# Nanobody variants against a Thaumasiovibrio subtropicus outer membrane beta-barrel protein

Target sequence: MTLFSAVNAAEHSHEHQHEYQPEYKHRIGLGKSSSEIDGHDYGDGFKFTYGYDFNQIFGFFVSAEKNDDISVSDSTGSWESDGTTWKLGTDIGYTFEFDKLSVKPYGAVGFFSYDETGEICLHSRYGYGCIPTEYDDSGVYYGLGLRLNYDRVYIEVQKDFLEVENYDLDQLSFSLGYRF

Starting nanobody, numbered sequentially along the chain: EVQLVESGGGLVQPGGSLRLSCAASGRTFFIYILAWFRQAPGQEREFVAGIGWNGDDTLYADSVRGRFTNSRDNSKNTLYLQMNSLRAEDTAVYYCAAFGKPPNDEEKPGQLQKYWGQGTLVTVSS

The two are predicted to dock like this:
């Protein structure tokens, strides 16, 4: 009887602590992103995120990442492009709480849509011209991340692993955001 | 890495026609343009014609526009240059080139990735 009572008290104590955490379910964030294709730098850009946290484990998010143009040129020609990645996914992990501070290591899975547009130009003494380039793909992706919350403010790092036309596209982002 | 092999060069009379081929092999996925350049003796290499990877967009130097047609066969990764109404000034070594942005190790970062073939000689003479 005494052992059973102690187990019940411990269970209630743990549940009570989790139930009393302030719950900011919405978040918006802005960050910087860096992209690599097969380990090579493919551009830097900005990331915009909206998220919703259902509970201590599951959250959803929608994000858009816009990479800066990668511009290369030499005596024979030039190439410029920019890309946009839309993502819809769920972040699954556990939120560890320490007073006003909380830390969520998580995995992410979801869908992406990648669009790239650009232009390649050839230069010569007798002619000059440009050809548009377009490149699109979509699919599933996974990621790993870490979110640190302090009251209404959070910071987040996330690395995502996408496959675009059989090439590995890795995107690393660092975000600062607000919970409400 | 991309490897390019030209063929089809030879001797032809003025007003004649010739068709050059360039077979591309290796990792061509990041190639955005295939092109023909030529170099006459004592001259710098000059652009002749280019075609986008999808085959719809084509560039021509003014000196060959209307006479040369650039095309490609995606199933064979092969670039063609149909040369009609040939003139003596078209005599040159013709090079196939591929331009793109492949991921790369430690070569010249921030520059176009360029691949050149060995060249095929075209002589236009009576």
């Amino acid at each position: 009887m005494t052992l059973f009572s102690a187990v019940n008290a411990a269970e209630h104590s743990h549940e009570h602590q989790h139930e009393y955490q302030p719950e900011y379910k919405h978040r918006i964030g802005l960050g910087k992103s860096s992209s690599e294709i097969d380990g090579h730098d493919y551009g830097d850009g900005f990331k915009f995120t909206y998220g919703y946290d259902f509970n201590q484990i599951f959250g959803f998010f929608v994000s858009a990442e816009k990479n800066d143009d990668i511009s290369v040129s030499d005596s024979t020609g030039s190439w410029e492009s920019d890309g946009t990645t839309w993502k819809l996914g769920t972040d699954i992990g556990y939120t560890f709480e320490f007073d006003k501070l909380s830390v969520k290591p998580y995995g992410a899975v979801g869908f992406f849509s990648y669009d790239e547009t650009g232009e390649i130009c050839l230069h010569s003494r007798y002619g000059y011209g440009c050809i548009p380039t377009e490149y699109d793909d979509s699919g599933v992706y996974y990621g790993l991340g870490l979110r640190l919350n302090y009251d209404r403010v959070y910071i987040e790092v996330q690395k995502d692993f996408l496959e675009v036309e059989n090439y590995d596209l890795d995107q690393l982002s660092f975000s600062l955001g607000y919970r409400f | 890495e991309v490897q390019l092999v030209e063929s089809g060069g030879g001797l032809v009379q003025p007003g004649g026609s010739l068709r050059l081929s360039c077979a591309a092999s290796g990792r061509t996925f990041f190639i955005y343009i295939l092109a023909w350049f030529r170099q006459a003796p004592g001259q710098e290499r000059e652009f002749v014609a280019g075609i986008g990877w999808n085959g719809d967009d084509t560039l021509y130097a003014d000196s060959v526009r209307g006479r040369f047609t650039n095309s490609r066969d995606n199933s064979k990764n092969t670039l063609y240059l149909q040369m009609n109404s040939l003139r003596a000034e078209d005599t040159a070594v013709y090079y196939c080139a591929a331009f793109g942005k492949p991921p790369n190790d430690e070569e010249k970062p921030g520059q176009l990735q360029k691949y050149w073939g060995q060249g095929t000689l075209v002589t236009v003479s009576s």

All structures here are predicted, and every effect on binding is judged from those models rather than measured.

## Variant 1

What happens with glycine in place of Phe30 in CDR1 and threonine in place of Asn104 in CDR3?

Prediction: Binding is essentially unchanged in the model, so the starting design remains the template. Phe30 rests against the target's Ile37, whereas glycine, with no side chain, only grazes target Tyr135. Asn104 has no stable partner, and threonine just reaches target Asp41.

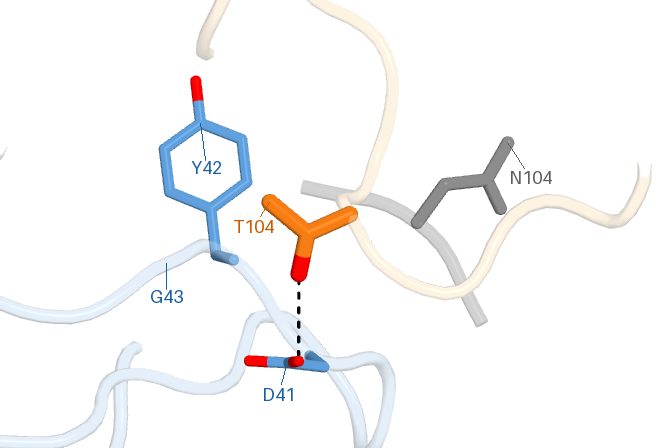
Threonine in place of Asn104 near target Asp41, Tyr42 and Gly43, with the old binder overlaid on the new pose (old side chain gray, new orange, target blue). Throughout, dashed lines are the polar contacts of just the one model drawn; only those that persist from model to model count as bonds in the text.

## Variant 2

How does the nanobody fare with alanine in place of Ile33 in CDR1 and aspartate in place of Asn104?

Prediction: It ranks level with the template, which stays. Ile33 touches the target's Ile120 and Ile131, but the shorter alanine reaches only Ile120, and binder Asp57 also loses Ile131. Asp104 hydrogen bonds to the backbone of target Asp41 and Gly43. These gains and losses may cancel, or each may matter little.

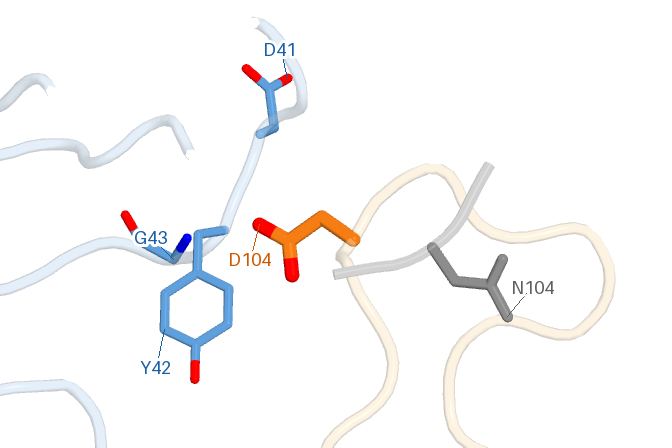
Aspartate in place of Asn104 near target Asp41, Tyr42 and Gly43, with the old binder overlaid.

## Variant 3

What follows from alanine in place of Pro103 and histidine in place of Lys114, both in CDR3?

Prediction: The calculation has no clear preference, and the template is kept. Lys114 forms a salt bridge with target Asp74, while the shorter, mostly neutral histidine only brushes Asp74 and Thr76. Ala103 skims target Asp41, where proline had no lasting contact. The salt bridge seems dispensable in this setting.

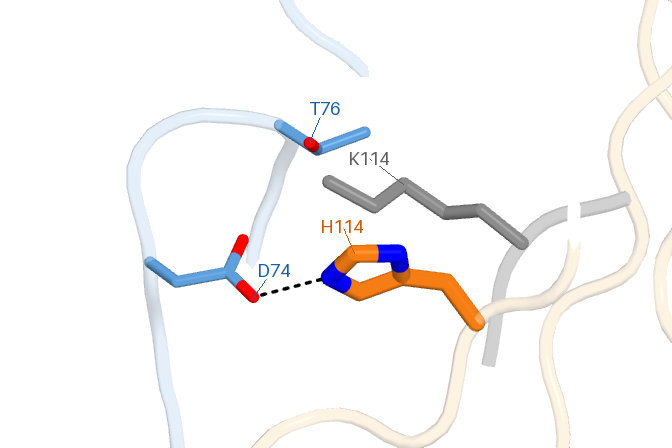
Histidine in place of Lys114 beside target Asp74 and Thr76.

## Variant 4

What about phenylalanine in place of Tyr32 in CDR1, with methionine in place of Gly110 in CDR3?

Prediction: The variant is about as likely to bind as the template, by the model, and is not adopted. Phe32 lies against the target's Trp79 and Thr133 just as tyrosine does, suggesting that the hydroxyl adds little. Met110 turns a glancing contact with target Val72 into a fuller one, with no evident benefit.

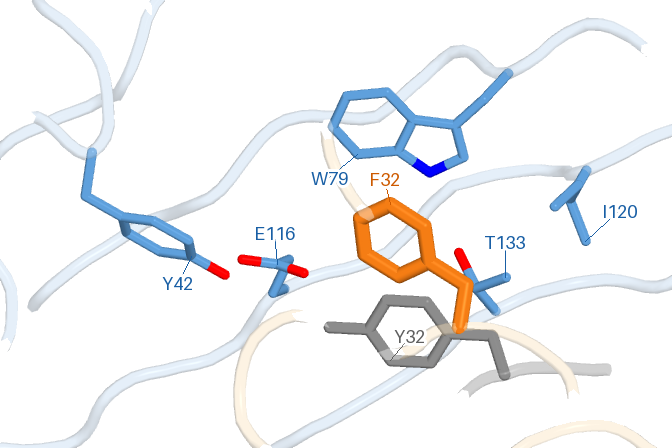
Phenylalanine in place of Tyr32 among target Tyr42, Trp79, Glu116, Ile120 and Thr133.

## Variant 5

Where do leucine in place of Phe29 in CDR1 and threonine in place of Pro103 leave the design?

Prediction: Its rank hardly moves, and the template stands. Phe29 meets the target's Tyr135, Glu165 and Tyr167. Leucine keeps both tyrosines and trades Glu165 for Ile37, so a nonpolar side chain may be enough here. Thr103 grazes target Asp41, and binder Lys101 loses touch with target Ile70.

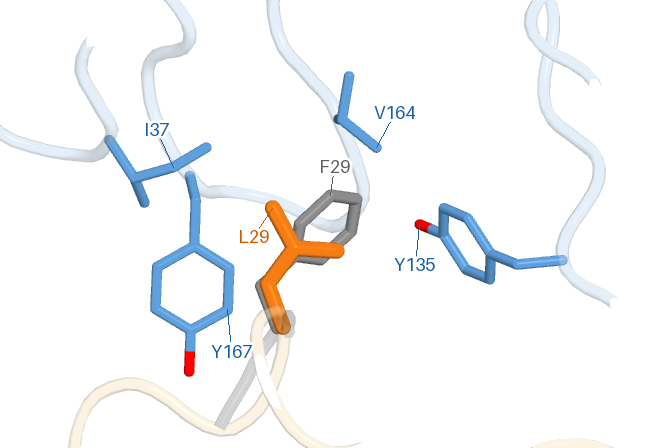
Leucine in place of Phe29 near target Ile37, Tyr135, Val164 and Tyr167, with the old binder overlaid.

## Variant 6

What is the effect of histidine in place of Tyr32 and threonine in place of Gly110?

Prediction: Predicted binding stays much the same, as does the template. His32 keeps the contacts with target Trp79 and Thr133 and adds a hydrogen bond to target Glu116, which brings no net gain in this pairing. Thr110, like glycine, only skirts target Val72 and Ser73.

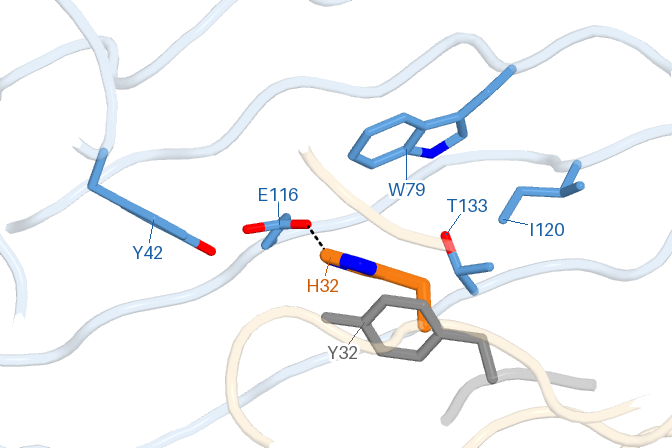
Histidine in place of Tyr32 among target Tyr42, Trp79, Glu116, Ile120 and Thr133.

## Variant 7

How does glutamate in place of Asp57 in CDR2 compare?

Prediction: It is neither favored nor disfavored by the calculation, and the template is retained. Both acids lie against the target's Ile131 and Pro132, nonpolar residues that offer a longer carboxylate no charged partner. Elsewhere, binder Phe29 slips off target Tyr135.

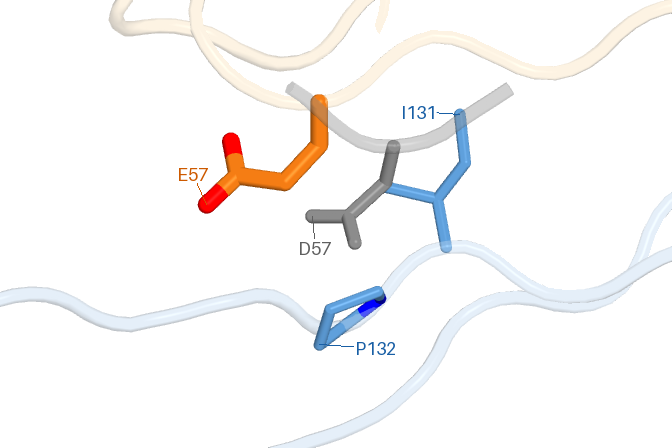
Glutamate in place of Asp57 beside target Ile131 and Pro132.

## Variant 8

What if tyrosine in place of Phe30 accompanies glutamate in place of Asp57?

Prediction: The pair ranks about even with the template and is set aside. Tyr30 gives up target Ile37 without finding another stable partner, and Glu57 keeps only target Pro132. Binder Lys101 exchanges its contact with target Ile70 for a salt bridge to Glu116. As with glycine, losing the Phe30 contact appears tolerable.

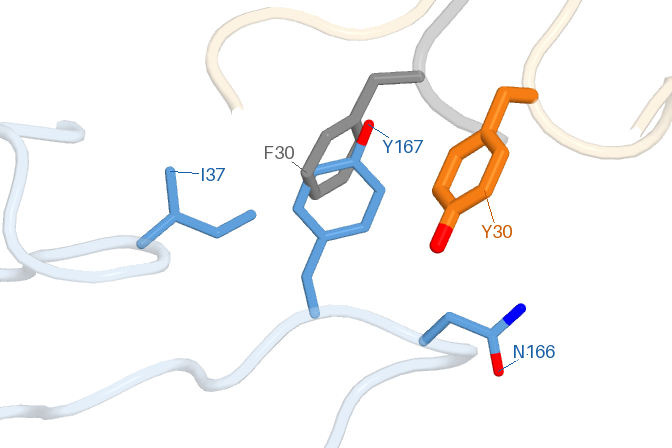
Tyrosine in place of Phe30 near target Ile37, Asn166 and Tyr167.

## Variant 9

What does leucine in place of Lys101 in CDR3 do?

Prediction: The nanobody is less likely to bind, by the model, and the template is kept. Lys101 lies along the target's Tyr42, Ile70 and Trp79. Leucine might seem suited to such neighbors, yet the model cannot place this variant reliably, so its contacts cannot be read. Lysine's reach or charge may be what is missing.

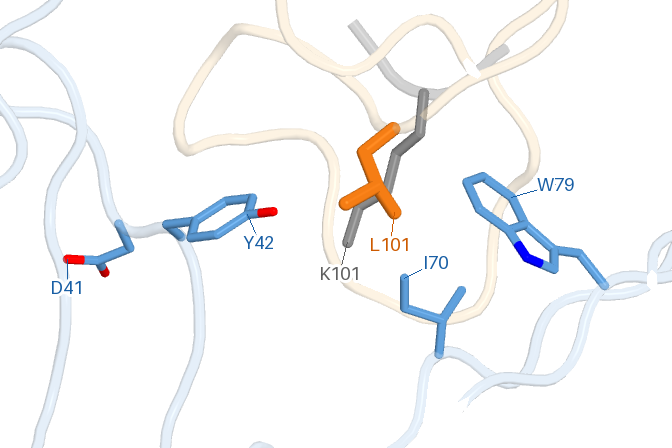
Leucine in place of Lys101, with target Asp41, Tyr42, Ile70 and Trp79.

## Variant 10

What comes of arginine in place of Tyr32 and tyrosine in place of Asn54 in CDR2?

Prediction: Predicted binding is greatly improved, and this variant becomes the template. Arg32 preserves the contacts with target Trp79 and Thr133, while adding a salt bridge to Glu116 and a hydrogen bond to Tyr42. Its long, positively tipped side chain plausibly suits an acid set among aromatic rings. Tyr54 meets target Tyr135 and Glu165, where asparagine had no firm contact. The changes arrive together, so neither can claim the gain alone.

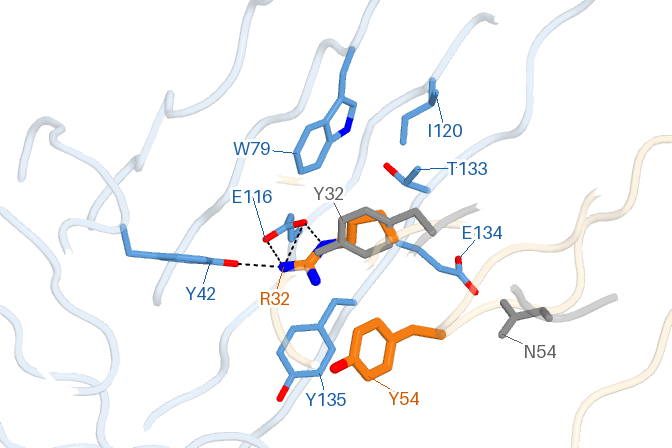
Arginine in place of Tyr32 and tyrosine in place of Asn54, with target Tyr42, Trp79, Glu116, Ile120, Thr133, Glu134 and Tyr135.

## Variant 11

How does the new template respond to tyrosine in place of Arg32 and alanine in place of Asp105 in CDR3?

Prediction: The variant ranks lower and is dropped. Tyr32 hydrogen bonds to target Tyr42 and Glu116 and still touches Trp79 and Thr133, but it cannot form arginine's salt bridge. Ala105 loses aspartate's contact with target His40, and binder Tyr54 leaves target Glu165. The result fits a role for charge at position 32, though the second change prevents a clean test.

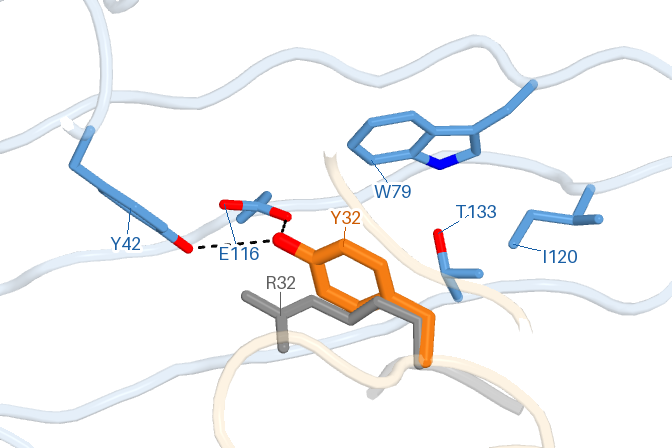
Tyrosine in place of Arg32 among target Tyr42, Trp79, Glu116, Ile120 and Thr133.

## Variant 12

What happens with threonine in place of Phe30 and arginine in place of Tyr54?

Prediction: Predicted binding is about unchanged, so the template holds. Phe30 sits against the target's Ile37 and Tyr42, whereas threonine only brushes Tyr42. Arg54 replaces the ring's contacts with target Tyr135 and Glu165 by a salt bridge to Asp136. Position 54 may therefore have more than one way to engage this acidic stretch.

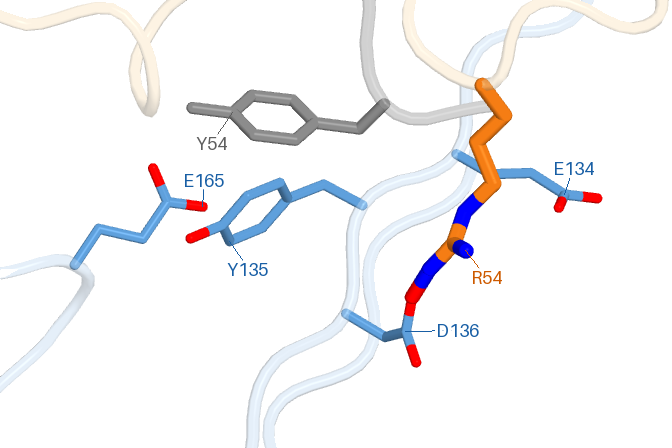
Arginine in place of Tyr54 near target Glu134, Tyr135, Asp136 and Glu165.

## Variant 13

What about leucine in place of both Arg27 in CDR1 and Lys101?

Prediction: This combination is disfavored by the calculation and is not carried forward. Leu27 loses arginine's hydrogen bond to target His40 and only grazes Tyr167. Leu101 retains target Ile70 and Trp79 but loses Tyr42, including a hydrogen bond to its backbone. Either change could contribute, although leucine at 101 also ranks lower on its own in variant 9.

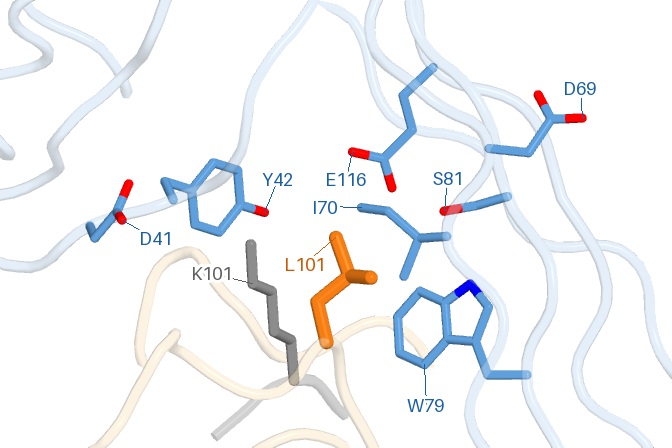
Leucine in place of Lys101 among target Asp41, Tyr42, Asp69, Ile70, Trp79, Ser81 and Glu116.

## Variant 14

What does alanine in place of Gly100 in CDR3 do?

Prediction: The design is more likely to bind, by the model, and becomes the template. Both residues make only marginal contact with target Trp79, so direct contact does not explain the gain. Elsewhere, binder Ile33 gains target Thr133 and binder Leu112 gains target Val72 and Asp74, while binder Tyr54 and Lys114 loosen their hold. Alanine restricts the backbone more than glycine and may steady the loop.

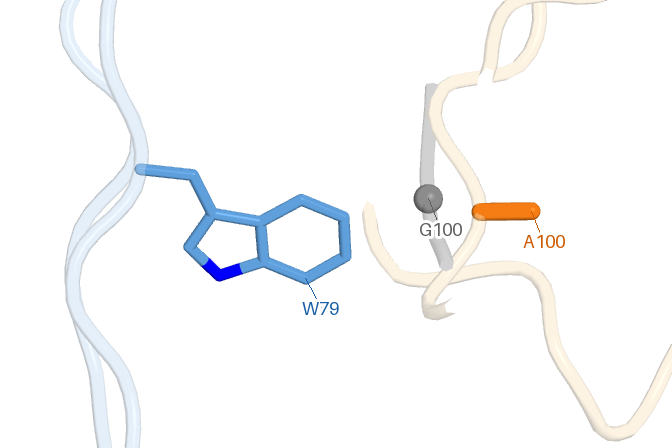
Alanine in place of Gly100 beside target Trp79.

## Variant 15

How do tryptophan in place of Leu59 in CDR2 and aspartate in place of Asn104 fare together?

Prediction: They rank higher, and both enter the template. Leu59 touches the target's Gly129 and Ile131, while the broad tryptophan ring covers Ile131 and Pro132. The binder's framework also engages further, with Phe37 against target Leu122, Arg45 against target Tyr126, and Phe47 in a backbone hydrogen bond with Tyr126. Asp104 loses asparagine's backbone bond to target Asp41 and puts two negative charges close together. Tryptophan thus looks the likelier contributor, though it is not tested alone.

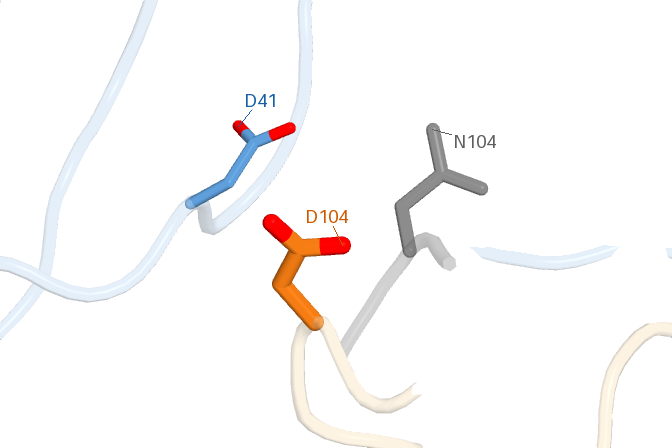
Aspartate in place of Asn104 beside target Asp41, with the old binder overlaid.

## Variant 16

What follows from threonine in place of Asp104?

Prediction: The calculation rates the two about equally, and aspartate stays in the template. Threonine removes the like-charge pairing with target Asp41 and hydrogen bonds to its backbone, while binder Asp105 gains target His40 and binder Phe29 loses target Tyr42. The tidier local chemistry brings no clear advantage, suggesting that position 104 is permissive.

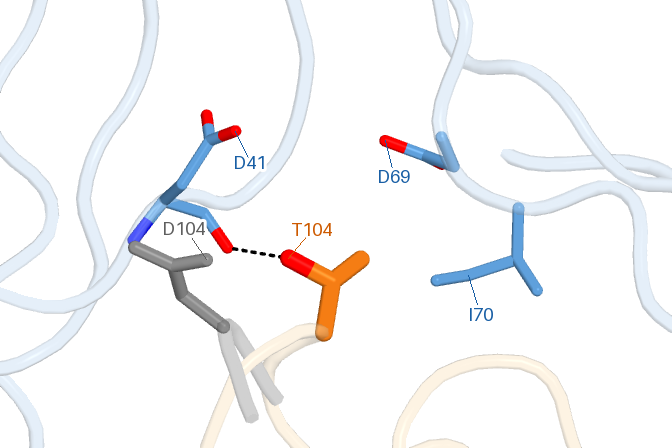
Threonine in place of Asp104 near target Asp41, Asp69 and Ile70.

## Variant 17

And what of glutamate in place of Lys101?

Prediction: Predicted binding is sharply reduced, and the template is kept. In this template Lys101 lies against target Trp79 and forms a salt bridge with Glu116. Glutamate touches target Tyr42, Ile70 and Trp79 and even hydrogen bonds to Tyr42, but it sets a negative charge beside Glu116. Binder Arg45 and Phe47 also lose target Tyr126 and Leu122, respectively. Repulsion replacing attraction would explain why this change costs so much, while neutral leucine, in earlier templates, costs less.

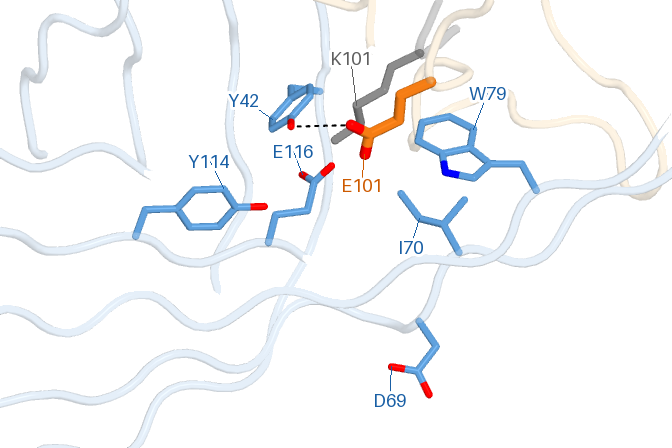
Glutamate in place of Lys101 among target Tyr42, Asp69, Ile70, Trp79, Tyr114 and Glu116.

## What the target asks of a binder

The best design is variant 15, which carries Arg32, Tyr54, Trp59, Ala100 and Asp104. It ranks far higher than the start, and its predicted interface is moderately confident.

Final sequence: EVQLVESGGGLVQPGGSLRLSCAASGRTFFIRILAWFRQAPGQEREFVAGIGWYGDDTWYADSVRGRFTNSRDNSKNTLYLQMNSLRAEDTAVYYCAAFAKPPDDEEKPGQLQKYWGQGTLVTVSS

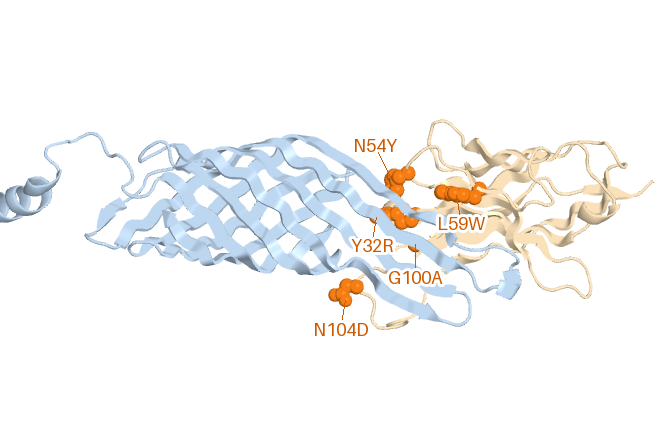
The final complex, with the target pale blue, the binder pale orange and the side chains that differ from the start as orange spheres.

The predictions favor long, positive side chains at binder positions 32 and 101, where both can lie against target Trp79 and pair with Glu116. The evidence is firmest for Lys101, which is tested through single changes, whereas Arg32 is only tested in pairs. Alanine is favored over glycine at position 100.

Around this center, the models use nonpolar and aromatic side chains. Binder Ile33, Phe47, Trp59 and Phe99 cover the target patch of Ile120, Leu122, Ile131 and Pro132. Binder Phe29 and Tyr54 meet target Tyr135 and Glu165, and binder Leu112 flanks Trp79, though several of these positions are never varied.

Binder positions 30, 57, 103, 104 and 110 appear tolerant of the changes tried, and an added hydrogen bond does not by itself improve predicted binding. What the predictions disfavor is giving up the positive charge near target Glu116, above all by putting an acid at position 101.